# Antibody swaps against Immunity protein 50

The target is Immunity protein 50 of a polymorphic toxin system, from the Rhizobium/Agrobacterium group, possibly a single domain of it: MVIDNFDDLPLAKCWEYRFVEELVVKRISPVGFLDIKMVLTKQVPASSERITVHFDQCVEFRPDRMFILSGLDLQIEPKRSAFFEEVRFRIFDRENDAFEFLCGGFIFEIANVP

The starting antibody Fv, numbered sequentially along each chain, with H: for heavy, L: for light and no prefix for target residues: VH: QVQLVQSGAEVKKPGSSVKVSCKASGGNISYFRISWVRQAPGQGLEWMGWIISYIDLTNYAQKFQGRVIITADESSNTAYMELNSLKSEDTAVYYCAKVPDRGDSGPSLFARHELDIWGQGTMVTVSS VL: DIVLTQTPLSLPVSLGDQASISCRSSQSSVDSNGYNNVHWYLQKPGQSPKLLIYKASNRASGVPDRFSGSGSGTDFTLKISRVEAEDLGVYFCSQYSSLYTTTFGAGTKLELK

Modelled complex:
């Protein structure tokens, strides 16, 4: 199941997936734009239930290494930028401030592994 | 300039499968959103699905779910569409097309759905 | 299911005429991200479709300014201010919808009287 818009975001049930299993940050240009992938699970060690979210055209990525391994509360909120015309969203961890960044878009993949 | 070049026409029997290729030049196919669209003779356009291979994600139209497989091979810079259990109503021209590139600072690939570059089309004829 | 209804299905014109093609959606085209996901394509005989208008009103690169798109919500219009011979062919609208799918209209054939 694919979710790529803000109004359908509650269908991802992000509040149930509090633990980062995988975080990938990939540089796509010399001007500092990033691709960010998060794989989130309900518990540690990982369960069969995961969500994967991809963020593209990301800027201003600020991770806090010490808090990324704690539980998190992933938030996606609409945000416009005066400097980056294509920015549409602010992404942050509300619980521990483990990260914050801006991005152009997101896409969720929701799969249950038996 | 990105170009998409498709494999040649095919004639198939009902119940068989077809695999159409779409080779990209002027860009890395892994970073494209590639859609497949077909057109039966004298008919309109019908969307089949898309792939974004660098995130390993596909999405299929419900009509084709279970019969269509869309893949990409980064080493050959080629996308593929395989349609199984062919029927006479699957006779059509099959197009690959891409969404505009995101570029260094352009719009999100996930927010664009318009198809700016199209392949030349591949005629698939299913006849008994 | 999302339905796109194009009218007319055939539009006979003389060169130099104004032309107007309608696309009506059974569901709003504006998504919650604020994008208007309606696009227009021209398919000339024997050719692949070509993008003309994206996001309802933006001309694609290389598209003459005699083409304009307008509308929002469920009703969309493509206008050609002065039809030229190279504009003849079949026009398709498309919509990306809340079902995460793309739907095409049936097409409008622009042809000489």
């Amino acid at each position: 199941m694919v979710i790529d818009n803000f109004d359908d975001l509650p269908l991802a049930k992000c509040w149930e997936y509090r633990f980062v299993e995988e975080l990938v940050v990939k540089r796509i240009s010399p001007v500092g734009f990033l691709d960010i992938k998060m794989v989130l699970t309900k518990q540690v060690p990982a369960s069969s239930e995961r969500i994967t979210v991809h963020f593209d055209q990301c800027v201003e990525f600020r991770p806090d290494r010490m808090f990324i391994l704690s539980g998190l509360d992933l938030q996606i909120e609409p945000k416009r930028s005066a400097f980056f015309e294509e920015v549409r969203f602010r992404i942050f961890d509300r619980e521990n401030d483990a990260f914050e960044f801006l991005c152009g878009g997101f896409i969720f993949e929701i799969a249950n592994v038996p | 300039q990105v170009q998409l070049v498709q494999s040649g026409a095919e004639v198939k029997k009902p119940g068989s499968s077809v695999k159409v290729s779409c080779k990209a030049s002027g860009g890395n196919i892994s970073y494209f959103r590639i859609s497949w669209v077909r057109q039966a003779p004298g008919q309109g356009l019908e969307w089949m699905g898309w792939i974004i291979s660098y995130i390993d994600l596909t999405n299929y139209a419900q009509k084709f779910q279970g019969r269509v497989i869309i893949t990409a091979d980064e080493s050959s810079n080629t996308a593929y569409m395989e349609l199984n259990s062919l029927k006479s109503e699957d006779t059509a021209v099959y197009y690959c097309a891409k969404v505009p590139d995101r570029g260094d600072s352009g719009p999100s690939l996930f927010a664009r759905h318009e198809l700016d570059i199209w392949g030349q089309g591949t005629m698939v004829t299913v006849s008994s | 299911d999302i339905v796109l209804t194009q009218t007319p299905l055939s539009l006979p014109v003389s060169l130099g005429d104004q032309a107007s093609i309608s696309c009506r959606s059974s569901q709003s085209s504006v998504d919650s991200n604020g994008y208007n996901n309606v696009h227009w394509y021209l398919q000339k005989p024997g050719q692949s479709p070509k993008l003309l208008i994206y996001k309802a009103s933006n001309r694609a690169s290389g598209v003459p300014d005699r083409f304009s798109g307008s509308g929002s919500g469920t009703d969309f219009t493509l206008k050609i201010s002065r039809v030229e011979a190279e504009d003849l062919g079949v026009y398709f609208c498309s919509q990306y919808s809340s079902l995460y799918t793309t739907t095409f209209g049936a097409g409008t054939k622009l042809e000489l009287k």

All structures and binding changes here are computer predictions, not laboratory measurements.

## 1. H:Arg102 to Lys, H:Asp104 to Gly and H:His113 to Ala

What is the predicted binding outcome of these three CDR-H3 swaps? Binding is greatly impaired relative to the starting design, our first baseline.

H:Arg102 forms a salt bridge with Asp35 and lies against Gln57, H:Asp104 rests on Val31, and H:His113 grazes Asp4. The mutant has no reliable pose. Lysine keeps the charge but may not reproduce arginine's reach and bonding geometry, though no single swap can be blamed.

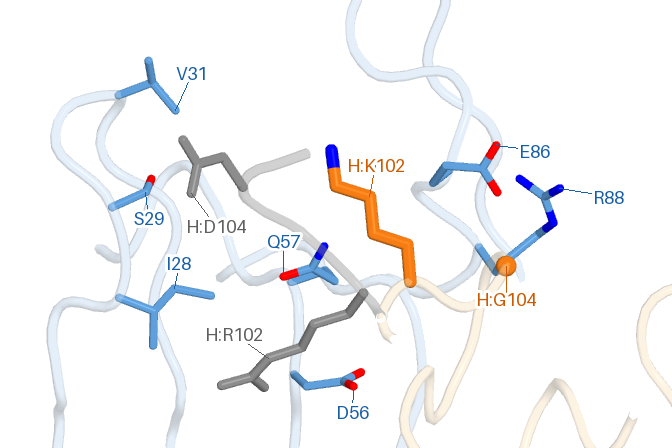
H:Arg102 to Lys and H:Asp104 to Gly, overlaid on the earlier pose near Val31, Asp56 and Gln57, with old side chains gray, new ones orange and target residues blue. In every panel, a dashed line is a polar contact in that particular model; only those that persist from model to model count as bonds in the text.

## 2. H:Leu57 to Gly

Is this CDR-H2 swap predicted to be beneficial, detrimental or neutral? Highly detrimental.

The leucine nestles against Val2, Ile107 and Glu109 on the target's strands. With glycine, no dependable complex emerges. Removing the side chain probably strips away a hydrophobic anchor.

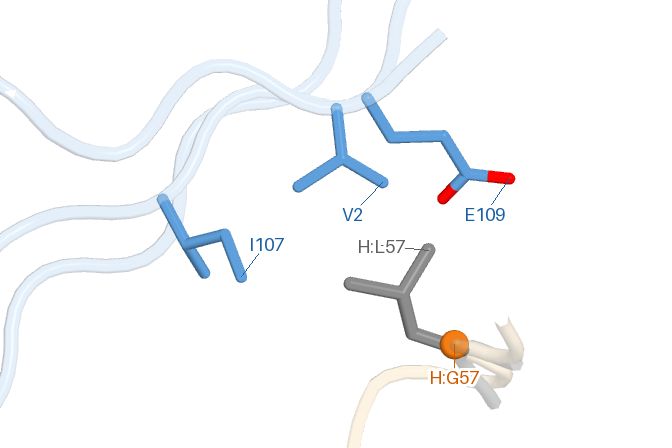
H:Leu57 to Gly, overlaid on the earlier pose beside Val2, Ile107 and Glu109.

## 3. L:Tyr96 to Phe

How does this CDR-L3 mutant compare with the baseline? It is predicted to underperform by a wide margin.

The tyrosine hydrogen-bonds to Asp4 in a target loop, whereas the mutant cannot be placed with confidence. Phenylalanine lacks only the hydroxyl, which suggests that the ring alone is not enough beside this acidic residue.

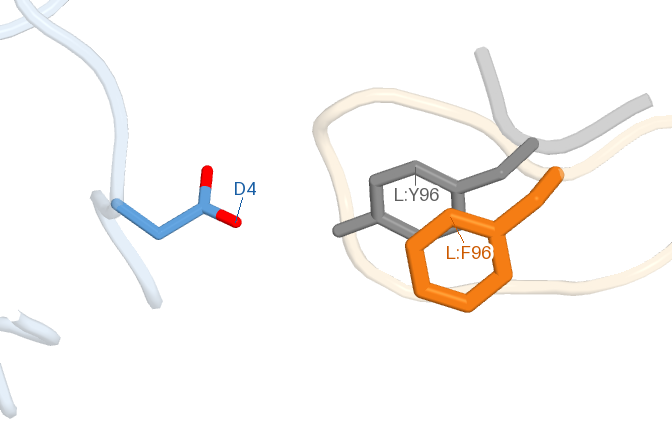
L:Tyr96 to Phe, shown with Asp4.

## 4. H:Ser108 to Gln

Is this CDR-H3 mutant expected to keep, gain or lose binding? It is likely to lose a great deal.

The serine hydrogen-bonds to Asp56 and sits against Gly104. Glutamine leaves the docking uncertain. It can also form hydrogen bonds, but is probably too long for a spot so close to the target's backbone.

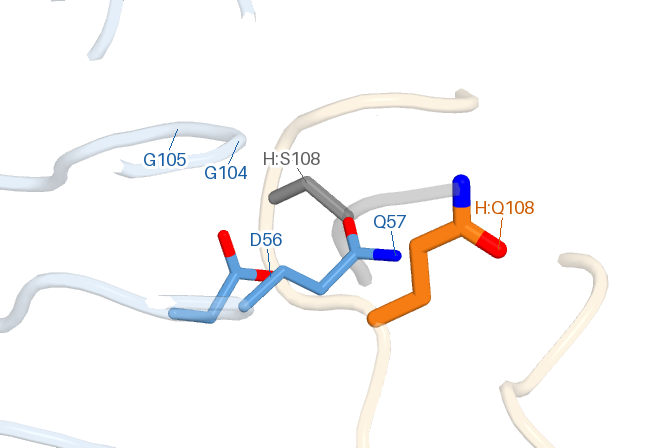
H:Ser108 to Gln, among Asp56, Gln57, Gly104 and Gly105.

## 5. H:Pro107 to Gly

Would the antibody bind better or worse after this CDR-H3 swap? Better, by prediction, so the mutant becomes the baseline.

Proline leans on Glu86, while glycine only brushes Glu86 and Gln57, and H:Gly106 loses its backbone hydrogen bond to Gln57. The gains lie elsewhere: H:Arg33 forms a salt bridge with Asp4, H:Phe110 reaches Gly105, and H:Ala111 meets Arg88. A more flexible backbone may let the loop settle more comfortably.

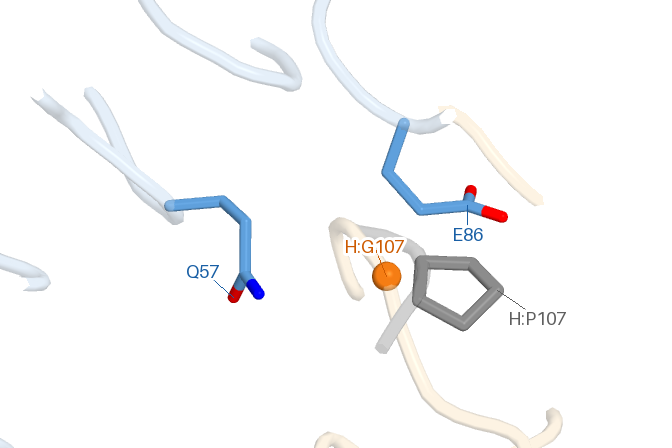
H:Pro107 to Gly, next to Gln57 and Glu86.

## 6. H:Phe110 to Arg

Does this CDR-H3 swap send predicted binding up, down or nowhere? Sharply down.

The phenylalanine lies across His54, Phe55, Asp56, Gly105, Phe106 and Ile107. Arginine yields no trustworthy pose. This largely nonpolar patch on the strands probably suits a flat ring far better than a charged group that is costly to bury.

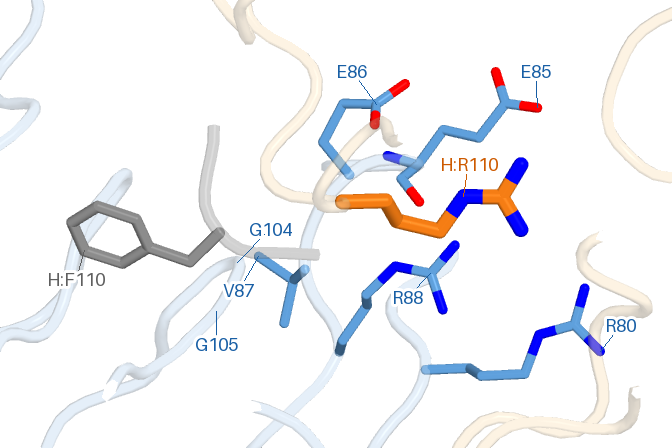
H:Phe110 to Arg, overlaid on the earlier pose near Glu86, Arg88, Gly104 and Gly105.

## 7. L:Tyr96 to Phe

What is the predicted outcome of this swap now that H:Gly107 is present? Binding is again severely impaired.

Here the tyrosine both hydrogen-bonds to Asp4 and presses against it, and phenylalanine once more leaves the pose unresolved. The repeat strengthens the inference that the hydroxyl matters in this arrangement.

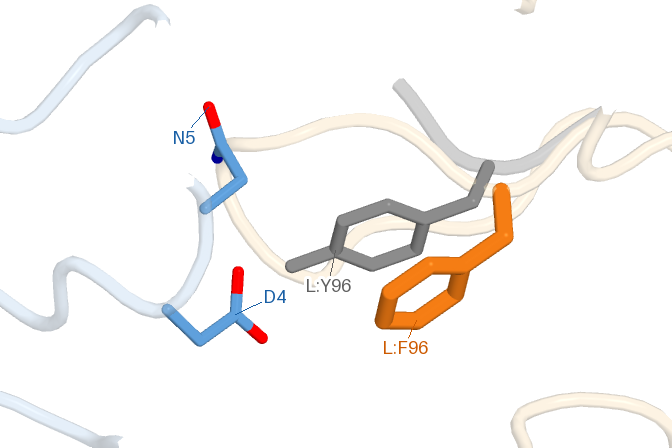
L:Tyr96 to Phe, overlaid on the earlier pose beside Asp4 and Asn5.

## 8. L:Val30 to Pro

Does this CDR-L1 swap count as beneficial, detrimental or neutral? It is predicted to be beneficial and joins H:Gly107 in the baseline.

Valine skims Asp7, and proline makes no consistent contact. Nearby, however, L:Ser32 now rests on Asp7 and hydrogen-bonds to the backbone of Phe6 and Asp7. Proline may stiffen the loop in a shape that presents this serine well. The gain comes despite losing the H:Arg33 salt bridge to Asp4 and the packing of H:Trp50 on Val2 and H:Phe110 on Gly105.

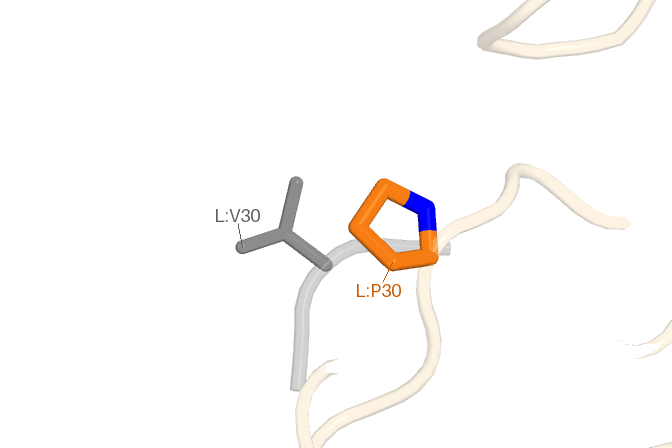
L:Val30 to Pro, with no target residue near enough to draw.

## 9. L:Ser98 to Thr

How does this CDR-L3 mutant measure up to the baseline? It probably matches it in predicted binding, and the serine stays.

Both residues make only glancing contact with Asn5 and Asp8, so there seems to be room for an extra methyl group. L:Asn33 loses its packing against Asn5 and L:Tyr100 its hydrogen bond to that residue, at no evident cost.

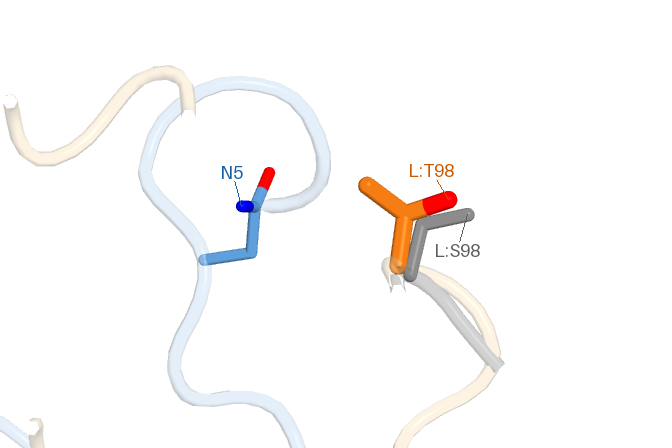
L:Ser98 to Thr, shown with Asn5.

## 10. L:Asn33 to His

Should we expect this CDR-L1 mutant to keep, gain or lose binding? It is likely to lose binding.

Asparagine hydrogen-bonds to the backbone of Asp4 and Phe6, touches Asn5 and Phe89, and bonds to Arg88 through its own backbone. Histidine merely lies against Phe6. L:Ser32 also trades its backbone bonds and packing for a hydrogen bond to Asp7. The bulkier ring probably disrupts a close polar fit, and the return of the H:Arg33 salt bridge to Asp4 does not compensate.

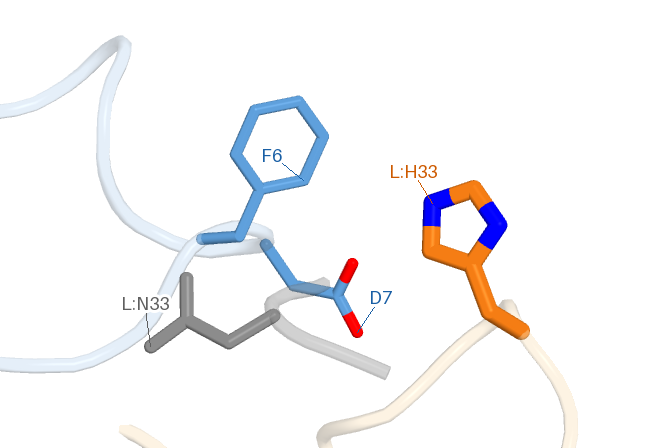
L:Asn33 to His near Phe6 and Asp7, with the old binder overlaid on the new pose.

## 11. H:Gly107 to Ser, H:Ser108 to His and L:Tyr96 to Lys

Would binding be better or worse after these swaps in CDR-H3 and CDR-L3? Far worse, according to the prediction.

In the baseline, the H:Gly107 backbone hydrogen-bonds to Gln57 and Glu86, H:Ser108 engages Asp56 and Gly104, and L:Tyr96 holds Asp4. The mutant finds no convincing pose. The effects cannot be separated, although crowding at H:108 and loss of the tyrosine would both fit earlier results.

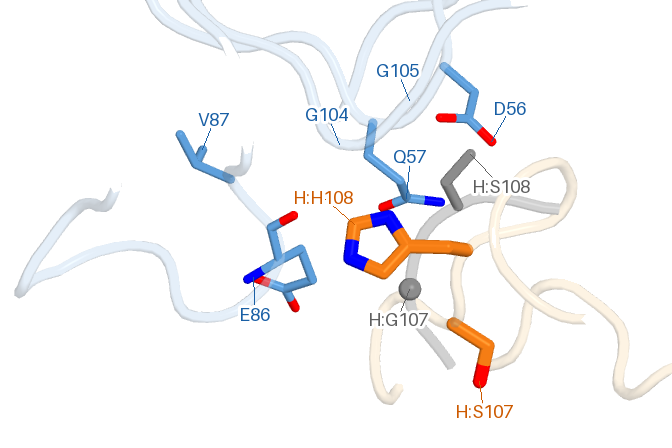
H:Ser108 to His and H:Gly107 to Ser, near Asp56, Gln57, Glu86 and Gly104.

## 12. H:Ala111 to Gly, L:Ser32 to Asn and L:Tyr100 to Asp

Is predicted binding up, down or flat with these swaps in CDR-H3, CDR-L1 and CDR-L3? Up, and all three enter the baseline.

H:Ala111 has no lasting contact, whereas the glycine's backbone hydrogen-bonds to Asp4. L:Ser32 engages Asn5, Phe6 and Asp7, and L:Tyr100 engages Ile3, Asp4, Asn5 and Asp8, yet neither replacement stays in touch with the target.

The pose shifts. H:Arg33 pairs with Asp4, and H:Trp50 and H:Asn59 close on Val2, while H:Arg102 leaves Ile28 and L:Asn33 loses its hold on Asp4 and Asn5. The new seating may explain the gain, but no one swap can take the credit.

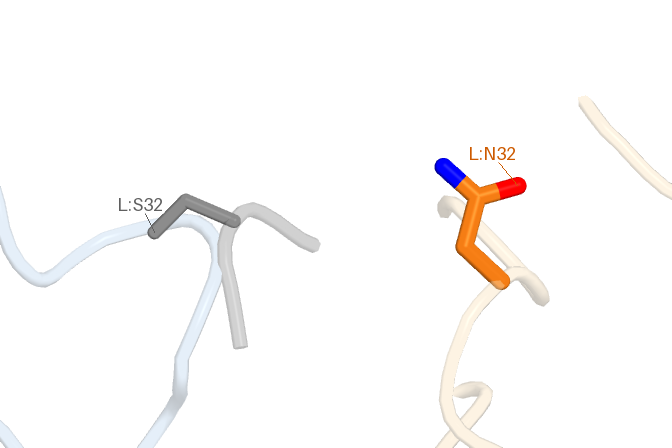
L:Ser32 to Asn, with the old binder overlaid on the new pose and no target residue close enough to draw.

## 13. L:Tyr35 to Gln

What does this CDR-L1 swap do to predicted binding? It leaves it about unchanged, and the baseline stands.

The tyrosine only grazes Arg88, and glutamine has no persistent contact. L:Ser98 loses a hydrogen bond to the Val2 backbone without clear effect. The ring appears to contribute little in this pose.

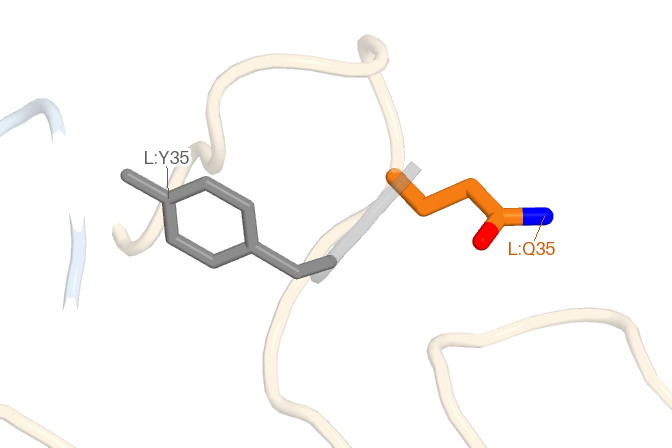
L:Tyr35 to Gln, with the old binder overlaid on the new pose and no target residue within drawing range.

## 14. L:Tyr96 to Ile

Is this CDR-L3 swap expected to be beneficial, detrimental or neutral? Detrimental.

In the shifted pose the tyrosine rests on Asn5, a contact isoleucine does not maintain. L:Pro30 leaves Asp7, and L:Ser98 lets go of Val2 and Ile3. L:Leu99 picks up Met1, but L:Asp100 moves against the like-charged Asp4. The tyrosine may help hold the light chain in a position that keeps those acids apart.

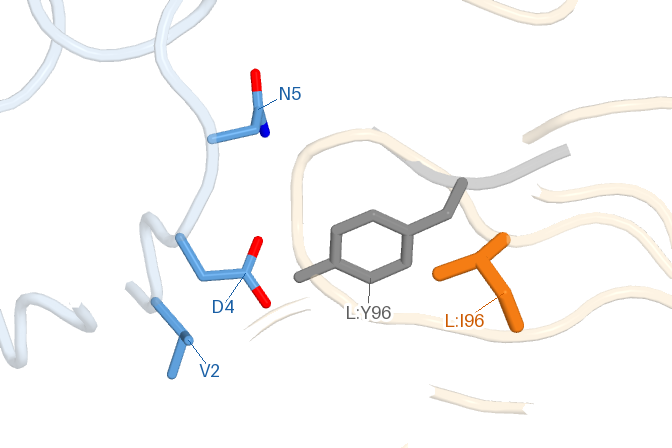
L:Tyr96 to Ile, near Val2, Asp4 and Asn5.

## 15. L:Tyr96 to Arg

How does arginine at this position compare with the baseline? It is predicted to underperform.

Arginine keeps the Asn5 contact and adds a salt bridge to Asp4. However, hydrogen bonds from H:His113 to Asp4 and from L:Ser98 to the Val2 backbone disappear, L:Pro30 leaves Asp7, and L:Asp100 again crowds Asp4. The new charge pair apparently cannot repay the disturbance around it.

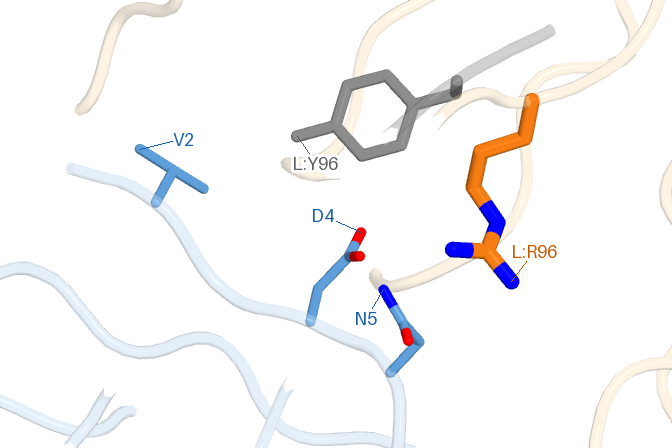
L:Tyr96 to Arg, near Val2, Asp4 and Asn5.

## What this target wants

The best design is mutant 12, which carries H:Gly107, H:Gly111, L:Pro30, L:Asn32 and L:Asp100. Its predicted binding is far better than the starting design's, though its interface is modelled with only moderate confidence.

Its sequence is: VH: QVQLVQSGAEVKKPGSSVKVSCKASGGNISYFRISWVRQAPGQGLEWMGWIISYIDLTNYAQKFQGRVIITADESSNTAYMELNSLKSEDTAVYYCAKVPDRGDSGGSLFGRHELDIWGQGTMVTVSS VL: DIVLTQTPLSLPVSLGDQASISCRSSQSSPDNNGYNNVHWYLQKPGQSPKLLIYKASNRASGVPDRFSGSGSGTDFTLKISRVEAEDLGVYFCSQYSSLDTTTFGAGTKLELK

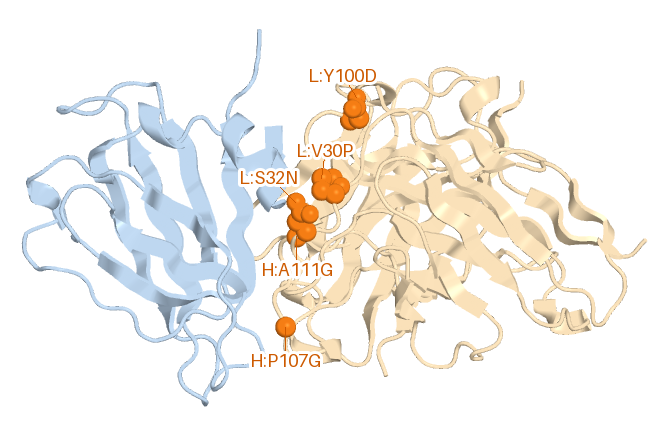
The whole final complex, with the target pale blue, the binder pale orange and side chains that differ from the start as orange spheres.

On the target's strands, the predictions favor nonpolar packing: an aromatic ring at H:110 over His54 to Asp56 and Gly105 to Ile107, and leucine at H:57 against Val2 and Ile107, supported by H:Trp50. They favor a small hydrogen-bonding side chain at H:108 for Asp56. H:Arg102 forms salt bridges with Asp35 and Asp56, though it is never tested alone.

Near the target's N-terminus, they favor polar partners. H:Arg33, H:His113 and the H:Gly111 backbone surround Asp4, L:Tyr96 and L:Asn37 meet Asn5, and L:Ser98 bonds to Val2 and Asp8. Loop shape also seems to count, with flexible glycine preferred at H:107 and rigid proline at L:30.

The predictions argue against emptying H:57, enlarging H:108, putting arginine at H:110 or histidine at L:33, and replacing L:Tyr96, even when the replacement offers a salt bridge.